The target is a bacterial DUF2924 domain-containing protein, with the sequence: MIETHQGRKMMTHSEAVRMVRGKRNAERRKVGNNTYAEILSDGSVGIMLHSTYVVKIHEDGTYTLNSGGWQTLTTKDRINQYSPRYVFQKNYEWFVKINDKPYPFLDGMVVS

The starting antibody Fv, numbered sequentially along each chain, is: VH: EVQLQQSGPELVKPGASVKMSCKASGYTFTNYAMHWVKQKPGQGLEWIGYILPKVDLAKYNEKFKGKATLTSDKSSSTAYMELSSLASEDSAVYYCARFKNQGGLAYWGQGTLVTVSA VL: NIMMTQSPSSLAVSAGEKVTMSCKSSQSRRLAEVLKRSLAWYQQKPGQSPKLLIYWASKRDSGVPDRFTGSGSGTDFTLTISSVQAEDLAVYYCHQHLRYSTFGGGTKLEIK

Computed backbone of the complex, before any changes:
């Protein structure tokens, strides 16, 4: 587990692979309402909310974040469940907190 | 700089097996999947699968299950592909390749030519 | 099974002309946003390994000339070369890498 700036523990790639595979060597697992974890063809583990991979967990310890164009409370909450960096909203815009400094949220951004 | 150096060409008989290698340098080998791609002469590209060296897990295109076996050796930063029960349709160039996290197979080896000849 | 259909299979143009080639995925349209983030284009010159041109449907890889433009959405994508050069003689492949990885059949570009 990697401890985040806010003390949160984030699922690593190895942990995500193990969790998805389980005892049956699955490649896909439901992890919440409308939410699945999947071992993808690029080697990452993707967290899919509806039809969007909102977080991709990479073997190098980085994470790709993506709203899919839907900056909703549900999307933000799902990103925050798997992102090592806190995503928050101020004045109707999304930001990512990195070392106590806010940066604009951009779809496809990579955090660690 | 990222480099993928593949083993040399192979001339093999039908029914035999061949094991080829892809030696990686310029990055941390265990941090990325190593992909394998087939290209028959004059034809297109076909994804075979990948190996995740850190967790020693391979994912295959269903078409290649039973044909290809993907492994790696972390100590030498080398990925391997073994092809079994070779037949004429296995004659091809085989590439190793690596994704960048942003997307796309950005790094390719030079290819290994396999020729299956009676 | 996801198919990637490229058209035309080949074409020949004069240097300086504009070229557009097509790539269509059989993937569900409800996955359009994730498909865009997993869509790449490659150039393969005679006797060479493939070279990444475009990732995320529209982002040029480092060192790729700006005459190459990727675009598209939904399940339909295009690669455009605004002014073809002699060195652009190659086969061009599209590539989708979601749960499975699939290349298109290729478009061969010849210069008259």
């Amino acid at each position: 587990m990697i401890e985040t700036h806010q003390g949160r523990k984030m699922m690593t790639h190895s942990e995500a692979v193990r969790m998805v595979r389980g005892k049956r060597n699955a490649e896909r697992r439901k992890v919440g309402n409308n939410t699945y974890a999947e071992i993808l063809s690029d080697g990452s583990v993707g967290i899919m909310l509806h039809s969007t991979y909102v977080v991709k967990i990479h073997e190098d310890g980085t994470y790709t974040l993506n709203s899919g164009g839907w900056q909703t409370l549900t999307t933000k909450d799902r990103i925050n469940q798997y992102s090592p960096r806190y995503v928050f909203q101020k004045n109707y815009e999304w930001f990512v907190k990195i070392n106590d400094k806010p940066y604009p949220f951009l779809d496809g951004m990579v955090v660690s | 700089e990222v480099q993928l150096q593949q083993s040399g060409p192979e001339l093999v008989k039908p029914g035999a097996s061949v094991k080829m290698s892809c030696k990686a340098s310029g990055y941390t080998f265990t941090n990325y999947a190593m992909h394998w791609v087939k290209q028959k002469p004059g034809q297109g590209l076909e994804w075979i699968g990948y190996i995740l060296p850190k967790v020693d897990l391979a994912k295959y295109n269903e078409k290649f299950k039973g044909k290809a076996t993907l492994t790696s050796d972390k100590s030498s930063s080398t990925a391997y592909m073994e092809l079994s029960s070779l037949a004429s349709e296995d004659s091809a160039v085989y590439y190793c390749a690596r994704f960048k996290n942003q997307g796309g197979l950005a790094y390719w080896g030079q290819g290994t030519l396999v020729t299956v000849s009676a | 099974n996801i198919m990637m259909t490229q058209s035309p299979s080949s074409l020949a143009v004069s240097a300086g002309e504009k070229v557009t080639m097509s790539c269509k995925s059989s993937q569900s349209r409800r996955l359009a946003e994730v498909l865009k983030r997993s869509l790449a284009w490659y150039q393969q010159k005679p006797g060479q390994s493939p070279k990444l041109l475009i990732y995320w449907a529209s982002k040029r890889d480092s060192g790729v000339p700006d005459r190459f433009t990727g675009s598209g959405s939904g399940t339909d994508f295009t690669l455009t070369i605004s002014s073809v050069q002699a060195e652009d003689l190659a086969v061009y492949y599209c590539h989708q890498h979601l749960r499975y990885s699939t290349f298109g059949g290729g478009t061969k570009l010849e210069i008259k």

All structures and binding effects described here are computed, and none has been tested by experiment.

## Variant 1: light CDR1 and CDR3

We begin with light L31F/H97Y. Light L31 rests against target S51, and the backbone of light H97 hydrogen-bonds to target S41.

The variant is predicted to bind better and becomes the working design. Light F31 keeps S51 and also reaches target M48, while light Y97 only grazes target S41 and D42. An aromatic ring against methionine is a favorable pairing and may explain the gain, though the two mutations are not separated.

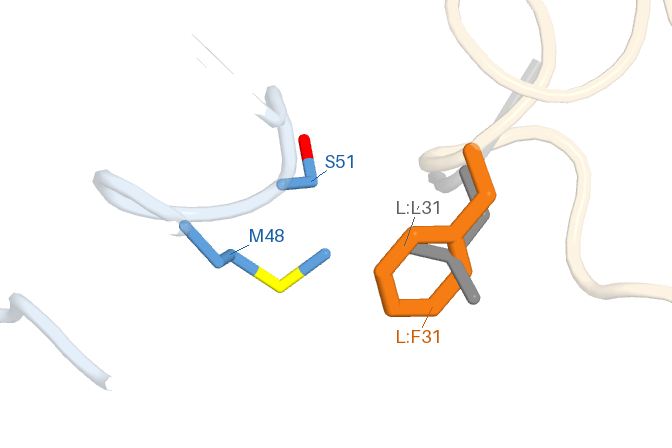
Light L31F beside target M48 and S51, with the old side chain in gray, the new one in orange and target residues in blue. Throughout, dashed lines are the polar contacts of just the one model drawn; the text follows the consensus of the predictions, so the two can differ.

## Variant 2: heavy CDR3

In heavy N101T/L105I, the asparagine being replaced hydrogen-bonds to target D60 and T62, and the leucine has no lasting target contact.

Predicted binding is essentially unchanged, so neither mutation is kept. Heavy T101 retains the bond to D60 and exchanges the one to T62 for contact with target H58, plausibly an even trade. Heavy I105 stays out of the interface.

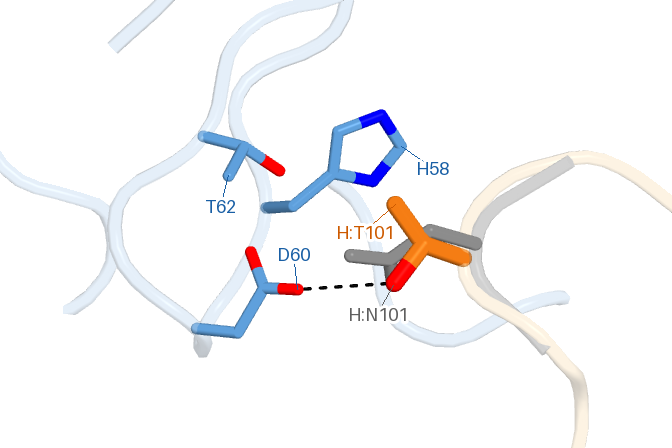
Heavy N101T with target H58, D60 and T62.

## Variant 3: heavy CDR3, light CDR1 and CDR3

Heavy N101T returns, now with light E33D/Y100V. Heavy N101 bonds to target D60 and T62, light E33 touches target G68 near the like-charged D107, and the backbone of light Y100 bonds to target S41.

The predicted effect is positive, and all three mutations enter the working design. Heavy T101 behaves as before, and light V100 only brushes S41. The shorter light D33 hydrogen-bonds to target N66 and no longer crowds D107. Since heavy N101T made no evident difference in variant 2, the light mutations are the likelier source, perhaps through relief of charge repulsion.

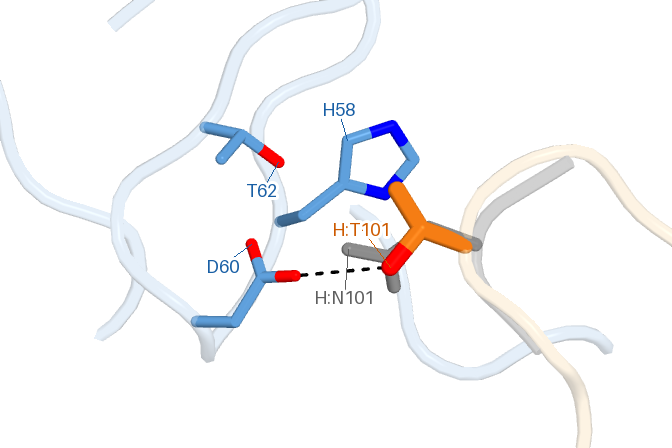
Heavy N101T among target H58, D60 and T62.

## Variant 4: heavy CDR2, light CDR1

Next comes heavy K54N with light R30W/R37T. Heavy K54 bonds to the backbone of target E59, and light R30 uses its own backbone to bond to target S51. Light R37 hydrogen-bonds to target N66 and forms a salt bridge with D107.

The variant is predicted to bind about as well, and the working design stands. Heavy N54 bonds to target H13 instead, and light W30 preserves the backbone bond. Light T37 loses the salt bridge and hardly reaches N66, but light S38 gains a bond to target K56. The new polar contacts may offset the lost ones.

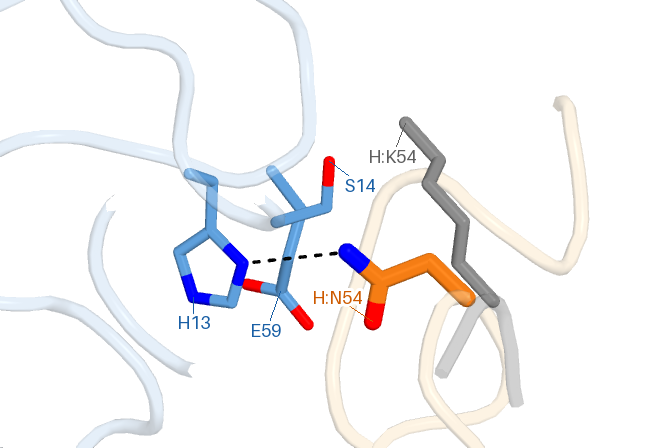
Heavy K54N with target H13, S14 and E59.

## Variant 5: heavy CDR1 and CDR2

Heavy A33D/L57I changes an alanine in light contact with target G43 and E59, and a leucine lying against target R21.

Predicted binding is much weaker, and both mutations are dropped. Heavy D33 makes a backbone bond to E59 but puts its carboxylate near that glutamate's, while heavy I57 shifts to target V17. The heavy Y32 bond to target D60 and the light R37 salt bridge also disappear. Forcing an acid into an already acidic patch is the likeliest cause.

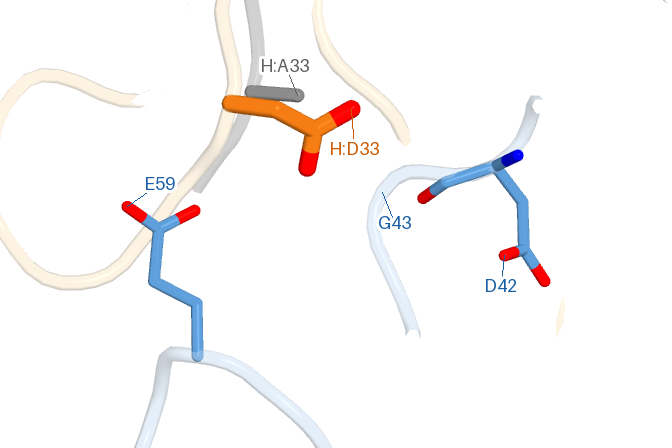
Heavy A33D beside target D42, G43 and E59.

## Variant 6: heavy CDR2, light CDR3

Here heavy L52V accompanies light L98Y. Heavy L52 leans on target H13, and light L98 hydrogen-bonds through its backbone to target S41.

This pair is predicted to destabilize the complex and is set aside. Light Y98 preserves the backbone bonding and adds contact with target Y53, whereas heavy V52 scarcely reaches H13. I suspect the valine is too short to fill the leucine's place.

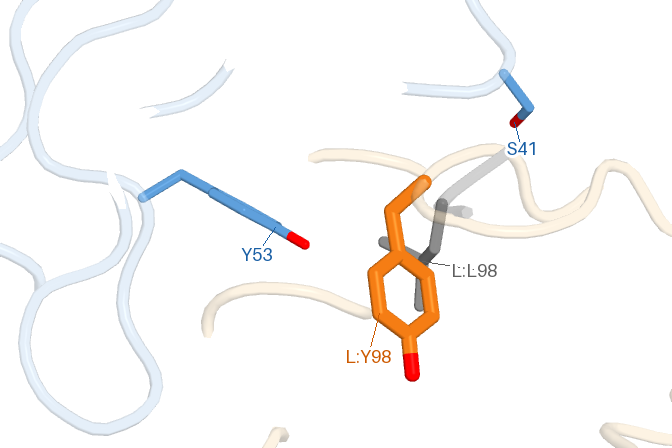
Light L98Y with target S41 and Y53.

## Variant 7: heavy CDR2 and CDR3, light CDR3

The mutations are heavy K59E/T101I and light Y97R. Heavy K59 forms a salt bridge with target E27 and lies along L40 and S41. Heavy T101 contacts target H58 and bonds to D60, and light Y97 sits against target D42.

The variant is predicted to bind far worse and is discarded. The model cannot place the antibody reliably, so there are no new contacts to interpret. Turning the partner of E27 into another acid is a chemical suspect, but either of the other mutations could contribute.

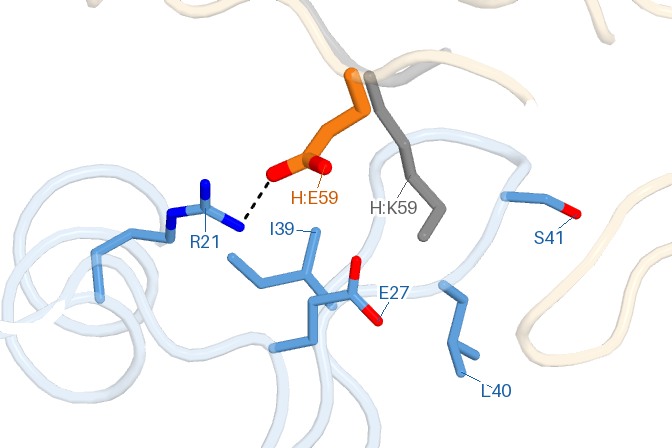
Heavy K59E with target R21, E27, I39, L40 and S41.

## Variant 8: heavy CDR3, light CDR1 and CDR3

Heavy T101N restores the original asparagine, alongside light V34L/S101R. Heavy T101 engages target H58 and D60, light V34 touches target T52 and Y53, and the backbone of light S101 bonds to target S41.

The predicted effect is strongly negative, and nothing carries forward. Heavy N101 hardly meets D60, light L34 keeps only Y53, and light R101 makes no stable contact. Heavy W47 also loses S41. Asparagine was accommodated earlier, so I would look first to the bulky arginine disturbing the fit around S41.

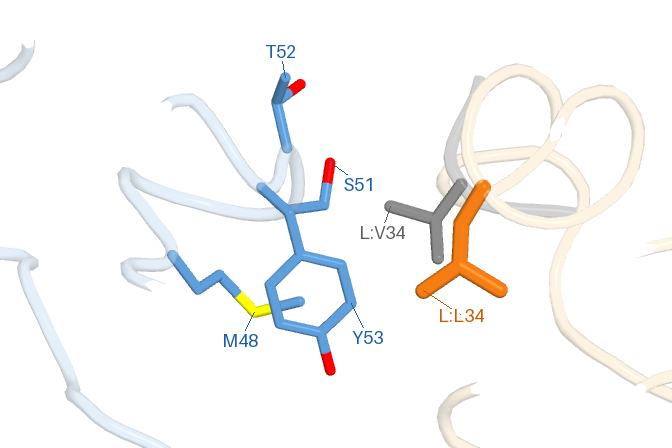
Light V34L near target M48, S51, T52 and Y53.

## Variant 9: heavy CDR3, light CDR1

Heavy F99P with light V34I replaces a ring lying against target D42 and the valine touching target T52 and Y53.

Predicted binding is reduced, so the working design stays. Light I34 adds contact with target S51, but heavy P99 almost loses D42, and heavy H35 lets go of it too. Proline both removes the aromatic surface and constrains the backbone, which may outweigh anything the isoleucine offers.

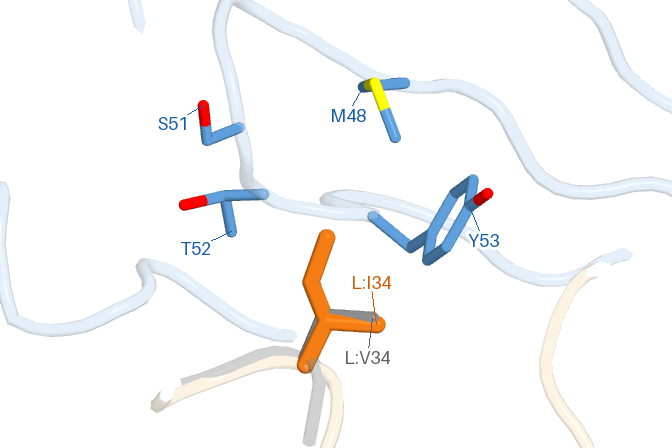
Light V34I near target M48, S51, T52 and Y53.

## Variant 10: heavy CDR2, light CDR3

Heavy P53I is paired with the reversion light Y97H. The proline just skims target E59, and the tyrosine contacts target D42.

Predicted binding hardly moves, and neither mutation is adopted. Heavy I53 remains marginal, while light H97 recovers its backbone bond to target S41. That either ring seems acceptable points to light L31F as the more important mutation in variant 1.

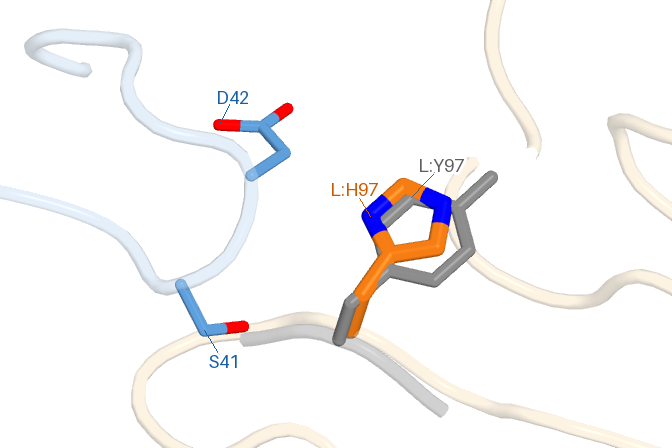
Light Y97H with target S41 and D42.

## Variant 11: heavy CDR1, light CDR1 and CDR3

This variant combines heavy T30V with light F31Y/R99E. Heavy T30 grazes target E59, and light F31 lies against target M48 and S51. Light R99 forms a salt bridge with target E38, although target R28 is also close.

It is predicted to destabilize the complex severely and is not kept. Heavy V30 leaves the target, light Y31 loses M48, and light E99 now faces the like-charged E38. The charge reversal probably hurts, and the added hydroxyl may also displace the ring from the methionine.

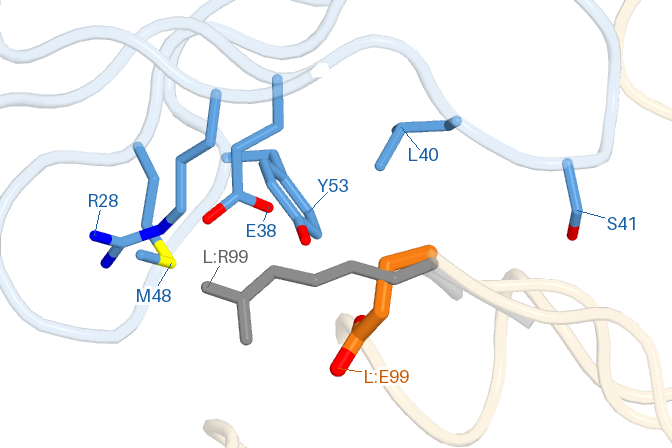
Light R99E with target R28, E38 and Y53 among the surrounding residues.

## Variant 12: heavy CDR2, light CDR1

Heavy P53I appears again, with heavy V55L and light V34A. Heavy P53 skims target E59, heavy V55 touches target S14, and light V34 meets target T52 and Y53.

Predicted binding is stronger, making this the working design. Heavy L55 extends along the target helix to reach V17 as well as S14, while heavy I53 is still peripheral. Light A34 keeps only Y53, light S38 gains a bond to target K56, and light R99 stays against target E38 without the salt bridge. Better hydrophobic coverage of the helix is a plausible reason, though the smaller alanine may also help its loop settle.

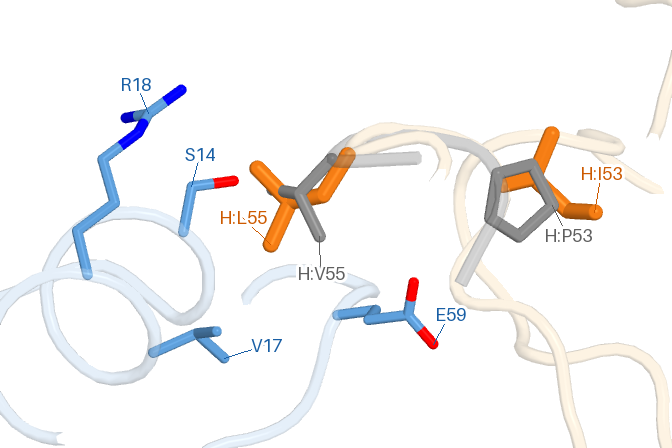
Heavy V55L/P53I with target S14, V17, R18 and E59.

## Variant 13: heavy CDR3, light CDR1 and CDR3

Now heavy T101V joins light R30T/L98F. Heavy T101 contacts target H58 and bonds to D60, while light R30 and L98 make backbone bonds to target S51 and S41, respectively.

The predicted effect is neutral, and the working design is retained. Heavy V101 gives up the D60 bond but touches target V110 as well as H58, so nonpolar contact may compensate. Light T30 and F98 both still bond through their backbones, which probably explains their tolerance of different side chains. Light F98 also reaches target Y53.

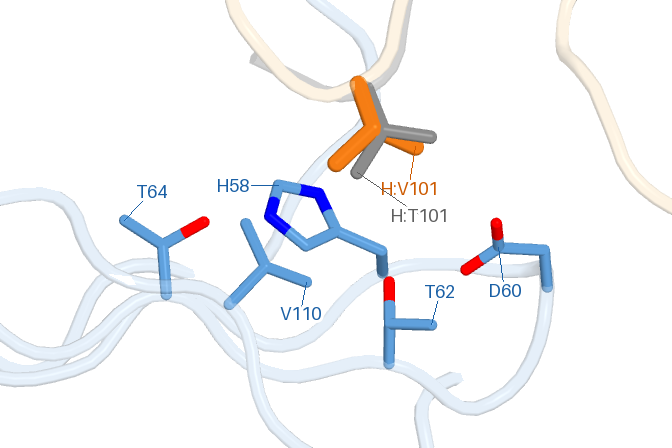
Heavy T101V with target H58, D60, T62, T64 and V110.

## Variant 14: heavy CDR1 and CDR3, light CDR3

In heavy Y32L/T101I with light S101Y, both original heavy residues hydrogen-bond to target D60, and the serine's backbone bonds to target S41.

Predicted binding is sharply reduced, and the variant is dropped. Heavy L32 only brushes target E59, and heavy I101 touches target H58 and D60 without bonding. Light Y101 presses against S41 with its backbone bond gone, while heavy W47 and K59 lose that residue. As in variant 8, bulk at light 101 may disrupt this site, and losing both side-chain bonds to D60 could add to the cost.

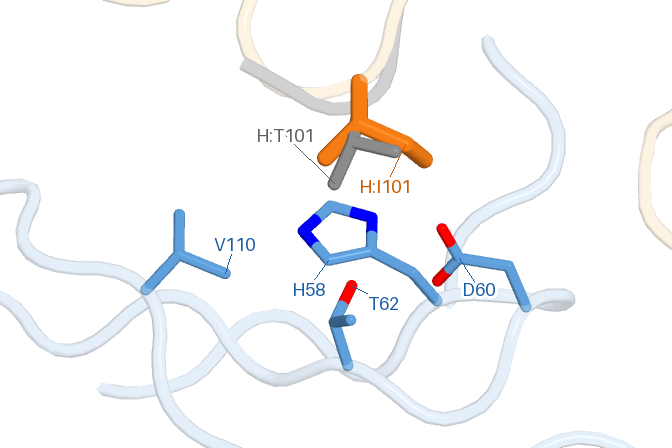
Heavy T101I with target H58, D60, T62 and V110.

## Variant 15: heavy CDR1, light CDR1

Heavy Y32N with light S38G replaces residues that hydrogen-bond to target D60 and K56, respectively.

Predicted binding is about the same, and the working design is left as it is. Heavy N32 just grazes target E59, and light G38 has no persistent contact. The contacts do not explain why this costs so little, but losing the heavy Y32 bond seems insufficient to account for the earlier drops.

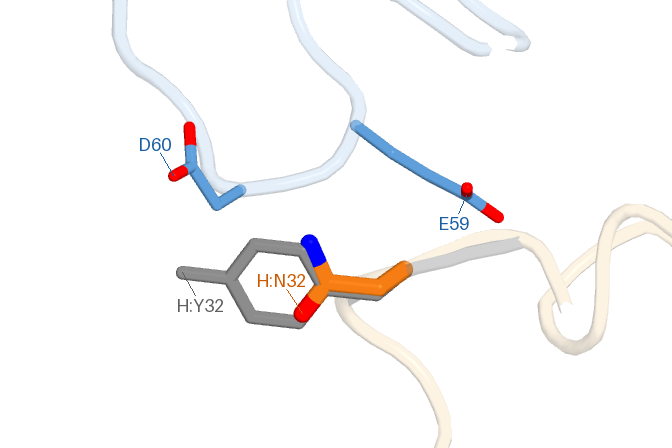
Heavy Y32N with target E59 and D60.

## What the target wants

The best design is variant 12, predicted to bind far better than the start. It carries heavy P53I/V55L/N101T and light L31F/E33D/V34A/H97Y/Y100V: VH: EVQLQQSGPELVKPGASVKMSCKASGYTFTNYAMHWVKQKPGQGLEWIGYILIKLDLAKYNEKFKGKATLTSDKSSSTAYMELSSLASEDSAVYYCARFKTQGGLAYWGQGTLVTVSA VL: NIMMTQSPSSLAVSAGEKVTMSCKSSQSRRFADALKRSLAWYQQKPGQSPKLLIYWASKRDSGVPDRFTGSGSGTDFTLTISSVQAEDLAVYYCHQYLRVSTFGGGTKLEIK

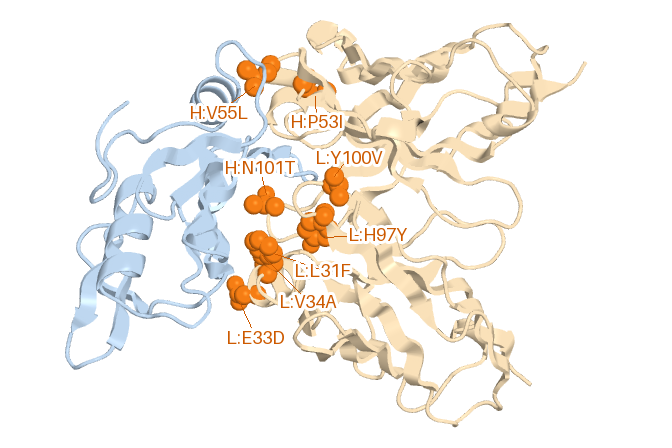
The final complex, with the target in pale blue, the antibody in pale orange and side chains that differ from the start as orange spheres.

The modeled interface centers on target S41 and D42. Light CDR3 holds S41 through backbone hydrogen bonds, helped by heavy W47 and Y50, while heavy H35 and F99 and light Y97 surround D42. Here the predictions favor a small serine at light 101 and phenylalanine rather than proline at heavy 99.

On either side they favor well-fitted hydrophobic residues: leucines at heavy 52, 55 and 57 along the helix spanning target H13 to R21, and phenylalanine at light 31 against target M48. Alanine suffices at light 34. Near target H58 and D60, heavy 101 accepts threonine, asparagine or valine, whereas isoleucine appears only in much weaker predicted binders.

The target's acidic residues appear to call for basic or neutral partners. The predictions favor keeping heavy K59 opposite target E27, light R99 near target E38 and alanine at heavy 33 beside target E59, with the shorter aspartate at light 33 bonding to target N66, clear of D107. Since every variant changes several residues, these assignments are inferences, but the most consistent warnings are against placing an acid next to a target acid and against crowding S41 from light 101.